A tyrosine on one of the target's helices lay at the heart of this binding site, with acidic side chains nearby on one side and a proline and a phenylalanine on the other. The target was an HTH APSES-type domain-containing protein from Rhizopus, possibly just one domain of it, and the binder was a helical miniprotein of 75 residues. Every structure and every change in binding described here came from computer prediction, not from experiment.

Target sequence: MDLNHSRPSLNVVDWEHENTACYQIEARDICVSRRQDNDMVNCTKLLNLAGLSRTRREAILNDEGHRVVARVGSMALKGVWLPLDRAKYLAETYGLTDLLYPLLVNDPSNFLSSQSN

Starting binder sequence: GISEEQKEFARAVYRDLFDKFLKKWRKQGFSKEEIIKRFEKWKNEVVQFRLDDFGDEERAEFLKELVEDLIKEVQ

Predicted structure:
Amino acid sequence: MDLNHSRPSLNVVDWEHENTACYQIEARDICVSRRQDNDMVNCTKLLNLAGLSRTRREAILNDEGHRVVARVGSMALKGVWLPLDRAKYLAETYGLTDLLYPLLVNDPSNFLSSQSN
Amino acid sequence: GISEEQKEFARAVYRDLFDKFLKKWRKQGFSKEEIIKRFEKWKNEVVQFRLDDFGDEERAEFLKELVEDLIKEVQ
């Protein structure tokens, strides 16, 4: 098994419908995105990364007061978006903070994989 | 406290980030001293990240020591 195959990588993708770019990290074959314009994070994907069932994810997300539901865009961008501080809380609760660290820092651009040269 | 499984996971994640930074900075021609200064700054940022939002002094100290051990490899 090539253990290097699973390394998280941070990229930027455009979300044309919302006129913003997103930081996006892929881990365990799941992409978690953070909007650059308002720092909201796709927490449907974050909780999917945590391995929670759909029912449990919906229960958690429905209890959030400052949520925005995105129904348009790629599969990685659809879902329930929460403010960065709420995303950090969920990441810590489910043990994902280290895995998602490059996405959750104040300035993720320092970790962009396109800077390899 | 921090479980051994959580510690091993953190070691793998921060090792991967360390290796990427080291490779990048060596390609850019930075000296050993310059690389160590950049890693010391990164260590402080990792620690502050855990303290600012979570107040988790135990995990912050673990991560500080983890990154300090990685920095020794530049020496």

That tyrosine was the target's Y101, and the binder approached it with its first two helices. A script chose the edits, and each variant was built on and compared with the current lead, the best design up to that point.

## Positions 9 and 46

We began with two edits to the binder, F to Y at position 9 and V to N at position 46. F9, in helix 1, rested against the target's L99, while V46, in helix 2, touched Y101.

Predicted binding was much weaker, and the variant could not be placed reliably on the target. Both edits brought polar groups to nonpolar contacts, which may have been costly, but their effects could not be separated.

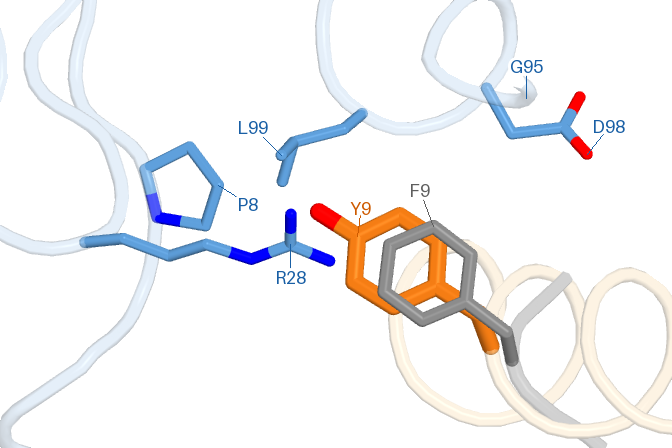
F to Y at position 9, laid onto the earlier design's pose near the target's D98 and L99, with the old side chain gray, the new one orange and target residues blue. These views use one predicted model apiece and draw its polar contacts as dashes; a bond that most other predictions lack is treated as absent in the text.

## Position 17

Next came L to R at position 17. This helix 1 leucine nestled against the target's Y101, P102 and F111.

The edit was predicted to weaken binding, and no dependable bound arrangement emerged. Those target rings formed a hydrophobic patch, probably a poor place for a charge that would rather stay in water.

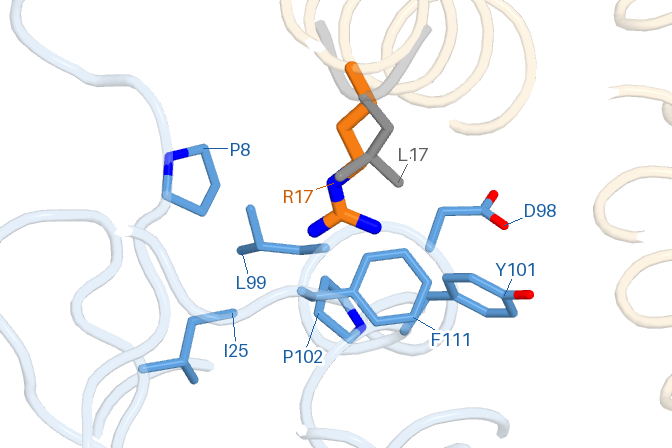
L to R at position 17, overlaid on the earlier pose beside the target's Y101, P102 and F111.

## Position 13

The binder's V13, in helix 1, lay against the target's D98. The edit here was V to Y at position 13.

Predicted affinity decreased sharply. The model was unsure how this variant would sit, but a plausible reading was that a tyrosine ring needed more room than the valine had occupied.

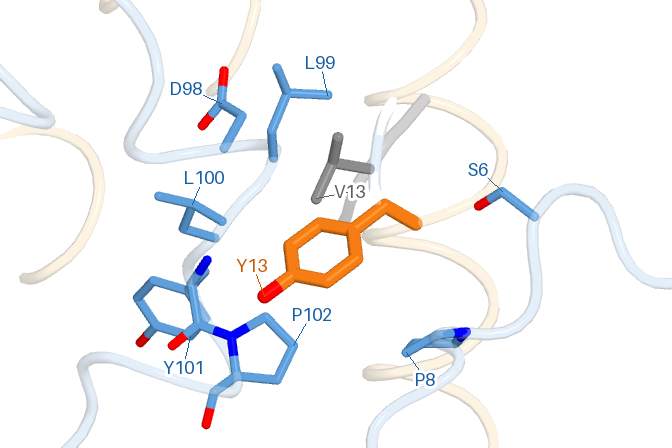
V to Y at position 13, with the target's P8, D98, L99 and Y101.

## Position 13 again

V to L at position 13 replaced the same valine against D98 with a slightly longer, equally nonpolar side chain.

This too was predicted to weaken binding greatly, leaving the docking uncertain. Since leucine generally suits a helix well, the two results together suggested a tight space with little tolerance for anything larger than valine.

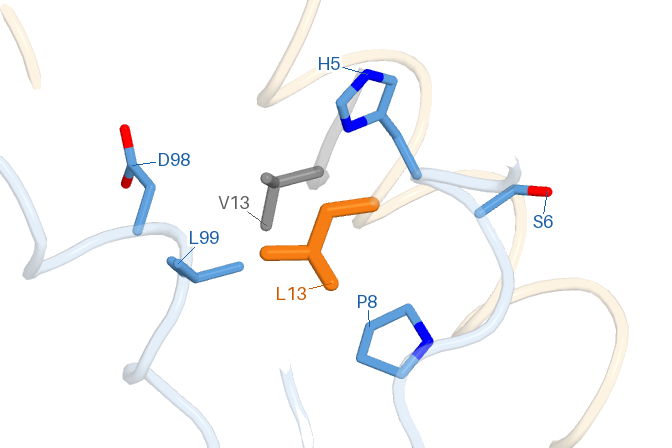
V to L at position 13, near the target's P8, D98 and L99.

## Positions 50 and 54

This variant combined R to Y at position 50 with F to L at position 54, both in helix 2. R50 formed salt bridges with the target's E92 and D98 and touched T97, while F54 leaned on K88 and E92.

Binding was predicted to be far weaker, with no trustworthy model of the complex. The pair removed a positive charge and a broad ring from neighboring turns of the helix, and either change, or both, could have been responsible.

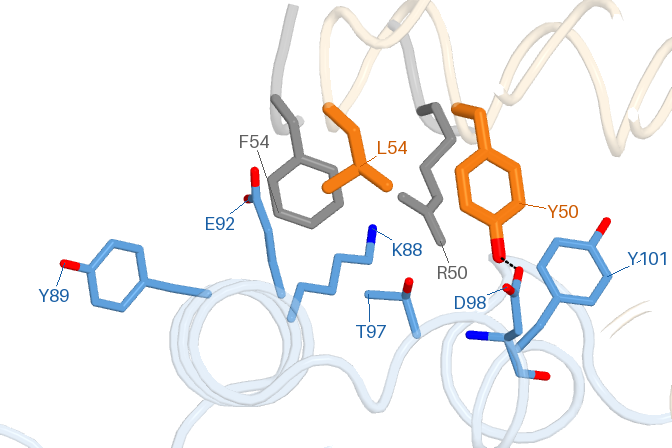
R to Y at position 50 and F to L at position 54, facing the target's K88, E92, T97 and D98.

## Positions 20 and 42

Here the edits were K to F at position 20 and W to M at position 42. The binder's K20 donated a hydrogen bond to the backbone of the target's P8, and W42 only grazed Y101 and F111.

Predicted affinity decreased, and the binder's placement became unclear. Phenylalanine could not supply that hydrogen bond, and methionine offered less surface than tryptophan, but neither edit was tested alone.

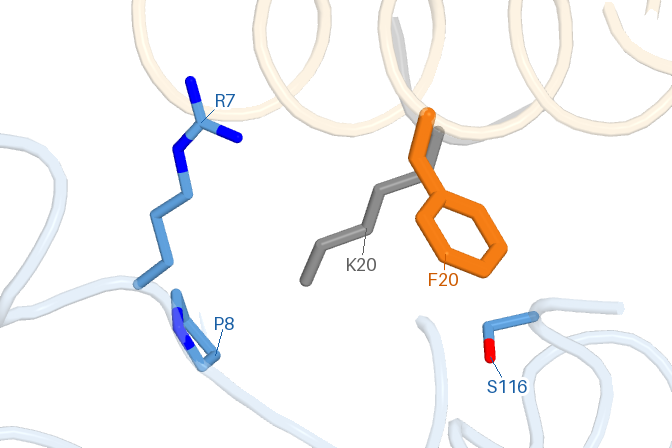
K to F at position 20, superimposed on the earlier pose near the target's R7 and P8.

## Position 24

K to Y at position 24 changed a helix 1 lysine that just brushed the target's N110.

Predicted binding was weaker, and the model settled on no convincing complex. So faint an original contact did little to explain the result.

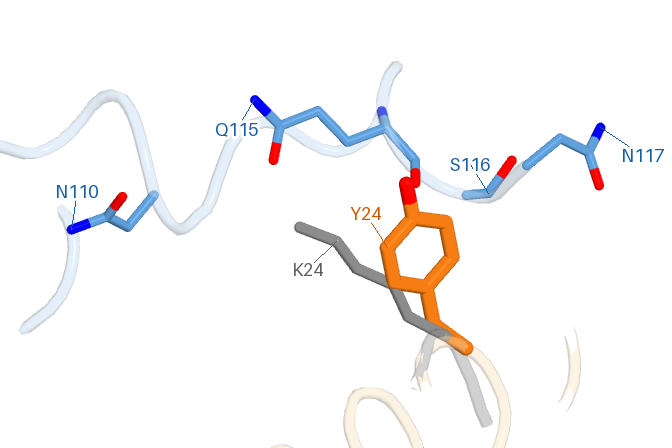
K to Y at position 24, laid onto the earlier pose near the target's N110, Q115 and S116.

## Position 50

R to E at position 50 reversed the charge of the arginine that paired with the target's E92 and D98 and touched T97.

The reversal was predicted to weaken binding. No reliable new contacts could be read, but a glutamate facing two acidic target residues would likely be repelled.

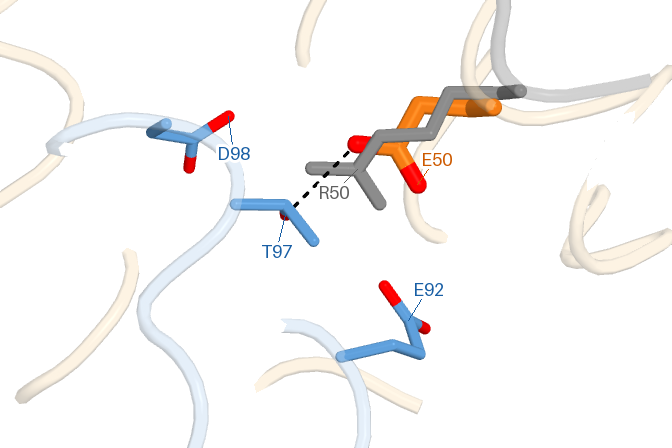
R to E at position 50, with the target's E92, T97 and D98.

## Position 39

The next edit was F to L at position 39, a helix 2 residue with no consistent contact with the target.

Predicted affinity increased, and this variant became the current lead. The leucine made no lasting target contact either, so the interface did not explain the gain. A change in the binder's own packing was one possibility.

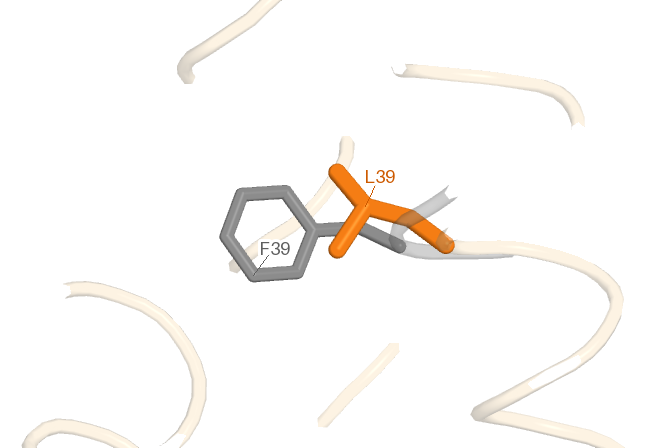
F to L at position 39, with no target residue close enough to be drawn.

## Positions 21 and 50

On that new background came F to L at position 21 and R to W at position 50. The binder's F21 touched the target's F111, and R50 still reached E92, D98 and T97.

Together the edits were predicted to strengthen binding, and both were carried forward. L21 touched N110 as well as F111, and the binder's W42 now settled against F111 too. W50 lay against E92 and T97, without the arginine's salt bridges.

The smaller leucine may have made room for W42, and the broad tryptophan may have traded charge pairing for surface contact. Neither edit could take the credit alone, but in this combination the salt bridges from position 50 were dispensable.

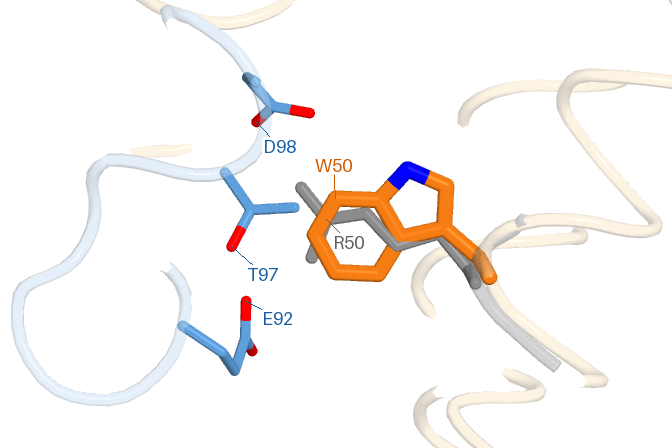
R to W at position 50, beside the target's E92, T97 and D98.

## Position 9

In the current lead, the binder's F9 touched both D98 and L99 of the target. This variant carried F to E at position 9.

Predicted binding was weaker. E9 formed a salt bridge with the target's R7, but the ring's contacts were gone and the binder's D16 lost its own salt bridge to R7. The edit apparently gave up nonpolar packing merely to exchange one charge pair for another.

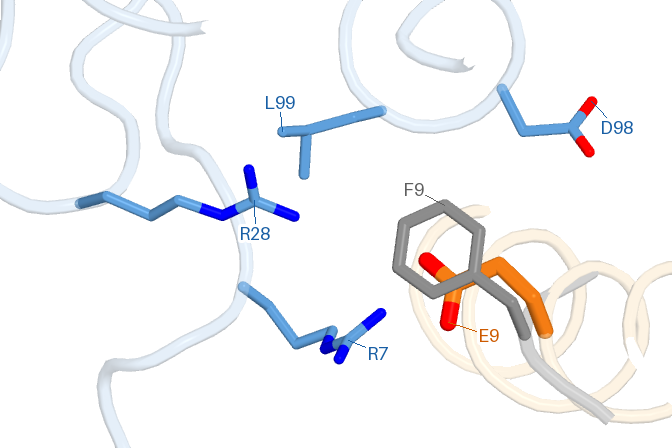
F to E at position 9, with the target's R7, R28, D98 and L99.

## Position 53

D to N at position 53 neutralized a helix 2 aspartate that lay against the target's K88 and formed a salt bridge with it.

Predicted binding was stronger, making this the current lead. N53 stayed against K88 and hydrogen bonded to it, while elsewhere the binder's F9 lost touch with D98. The amide may have kept a useful polar contact while reducing negative charge near the target's E92, which already had the binder's D56 close by.

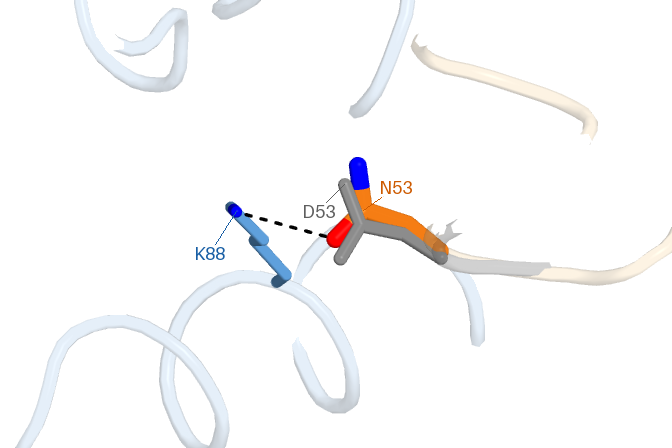
D to N at position 53, next to the target's K88.

## Positions 17 and 24

This variant paired L to K at position 17 with K to S at position 24. L17 sat on the target's Y101, P102 and F111, and in the current lead K24 hydrogen bonded to the backbone of N110.

Predicted affinity decreased steeply, and no clear binding mode remained. As with arginine earlier, a charge at position 17 probably suited the hydrophobic patch poorly. Serine may also have been too short to reach N110, so the loss could not be assigned to one edit.

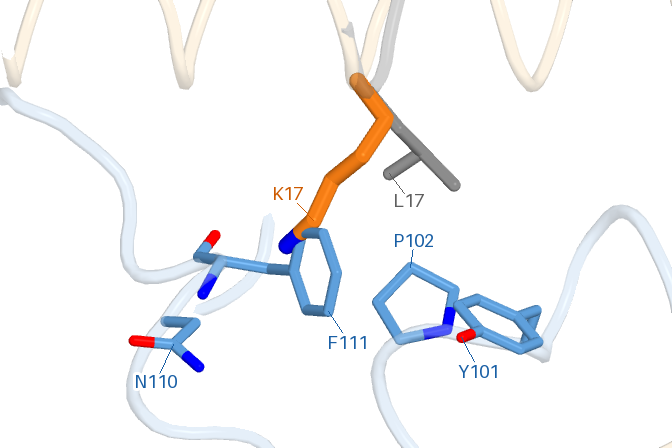
L to K at position 17, overlaid on the earlier pose with the target's Y101, P102, N110 and F111.

## Position 49

F to G at position 49 removed a helix 2 side chain that spread across the target's T97, Y101, L104 and V105.

Predicted binding was far weaker, and the binder's position was left in doubt. Glycine would leave that largely nonpolar surface uncovered, and its flexibility could also have loosened the helix.

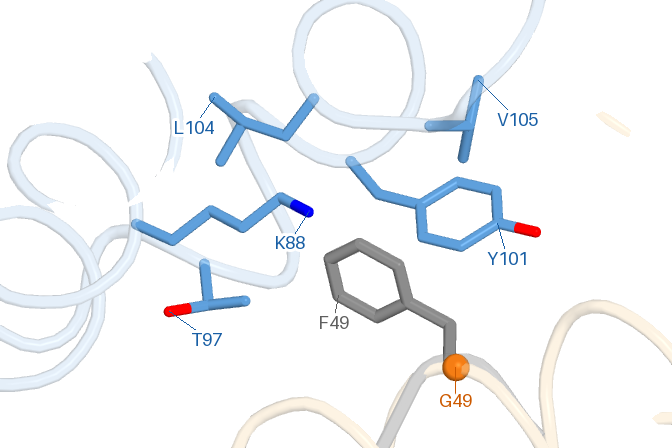
F to G at position 49, set onto the earlier pose among the target's T97, Y101, L104 and V105.

## Position 59

In the current lead, the binder's R59 reached from helix 3 to form a salt bridge with the target's D98. The edit was R to F at position 59.

It was predicted to weaken binding substantially. F59 rested against D98, and the binder's F9 regained contact there, but nonpolar rings probably could not replace a positive partner for that carboxylate.

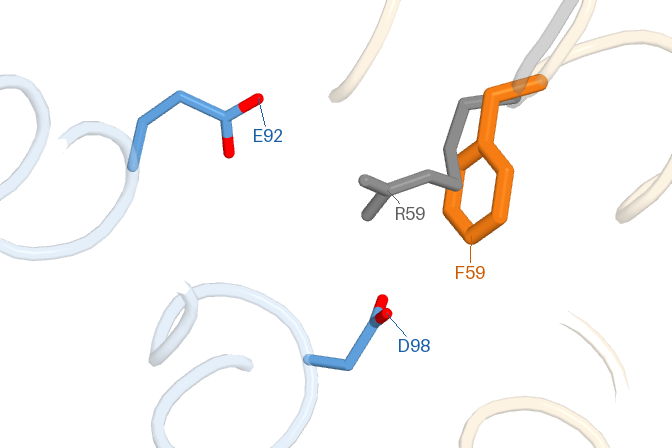
R to F at position 59, near the target's E92 and D98.

## Position 59 again

R to L at position 59 replaced the same arginine, the partner of D98, with a smaller nonpolar residue.

Again, predicted affinity decreased markedly. L59 kept no regular contact with the target, and the binder's V46 lost its contact with Y101. Both replacements pointed to the salt bridge, which may have mattered especially once position 50 no longer supplied one.

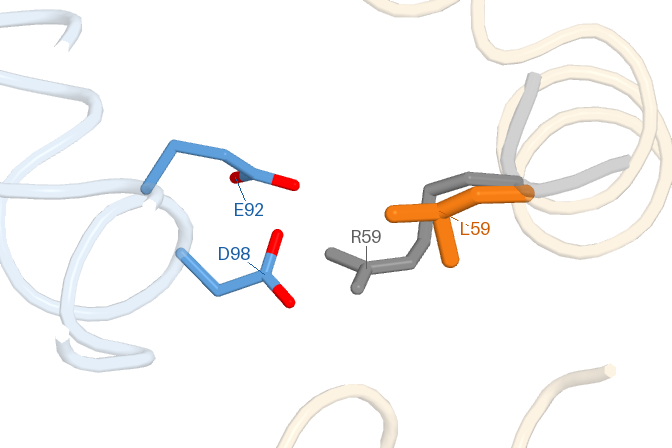
R to L at position 59, with the target's E92 and D98.

## What the predictions favored

The best design overall carried F to L at position 39, F to L at position 21, R to W at position 50 and D to N at position 53. Its predicted binding was much stronger than that of the starting design, and its interface was modelled with confidence.

Final binder sequence: GISEEQKEFARAVYRDLFDKLLKKWRKQGFSKEEIIKRLEKWKNEVVQFWLDNFGDEERAEFLKELVEDLIKEVQ

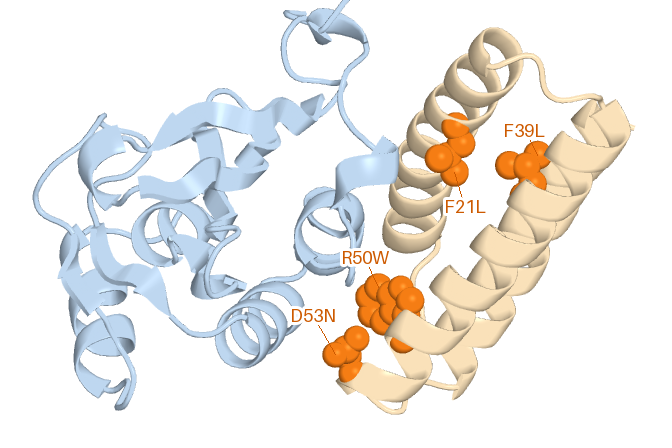
The final complex, with the target pale blue, the binder pale orange and the side chains that differ from the start shown as orange spheres.

The predictions favored nonpolar cover around the target's Y101, supplied by the binder's L17 and F49, with V46 alongside. They also favored F9 against L99 and a compact valine at position 13. Leucine at 21 and tryptophan at 50 were favored as a pair, and leucine at 39 helped without a steady target contact.

On the polar side, they favored arginine at 59 for the target's D98, which also accepted a hydrogen bond from the binder's Y14, and a neutral amide at 53 for K88. The lysines at 20 and 24 reached the target's backbone and F54 lay against K88 and E92, though the case for keeping 20 and 54 rested on paired edits.

The changes to avoid, by these predictions, were a positive charge at 17, glutamate at 9 or 50, extra bulk at 13, tyrosine at 24, loss of the ring at 49, and a nonpolar residue in place of the arginine at 59.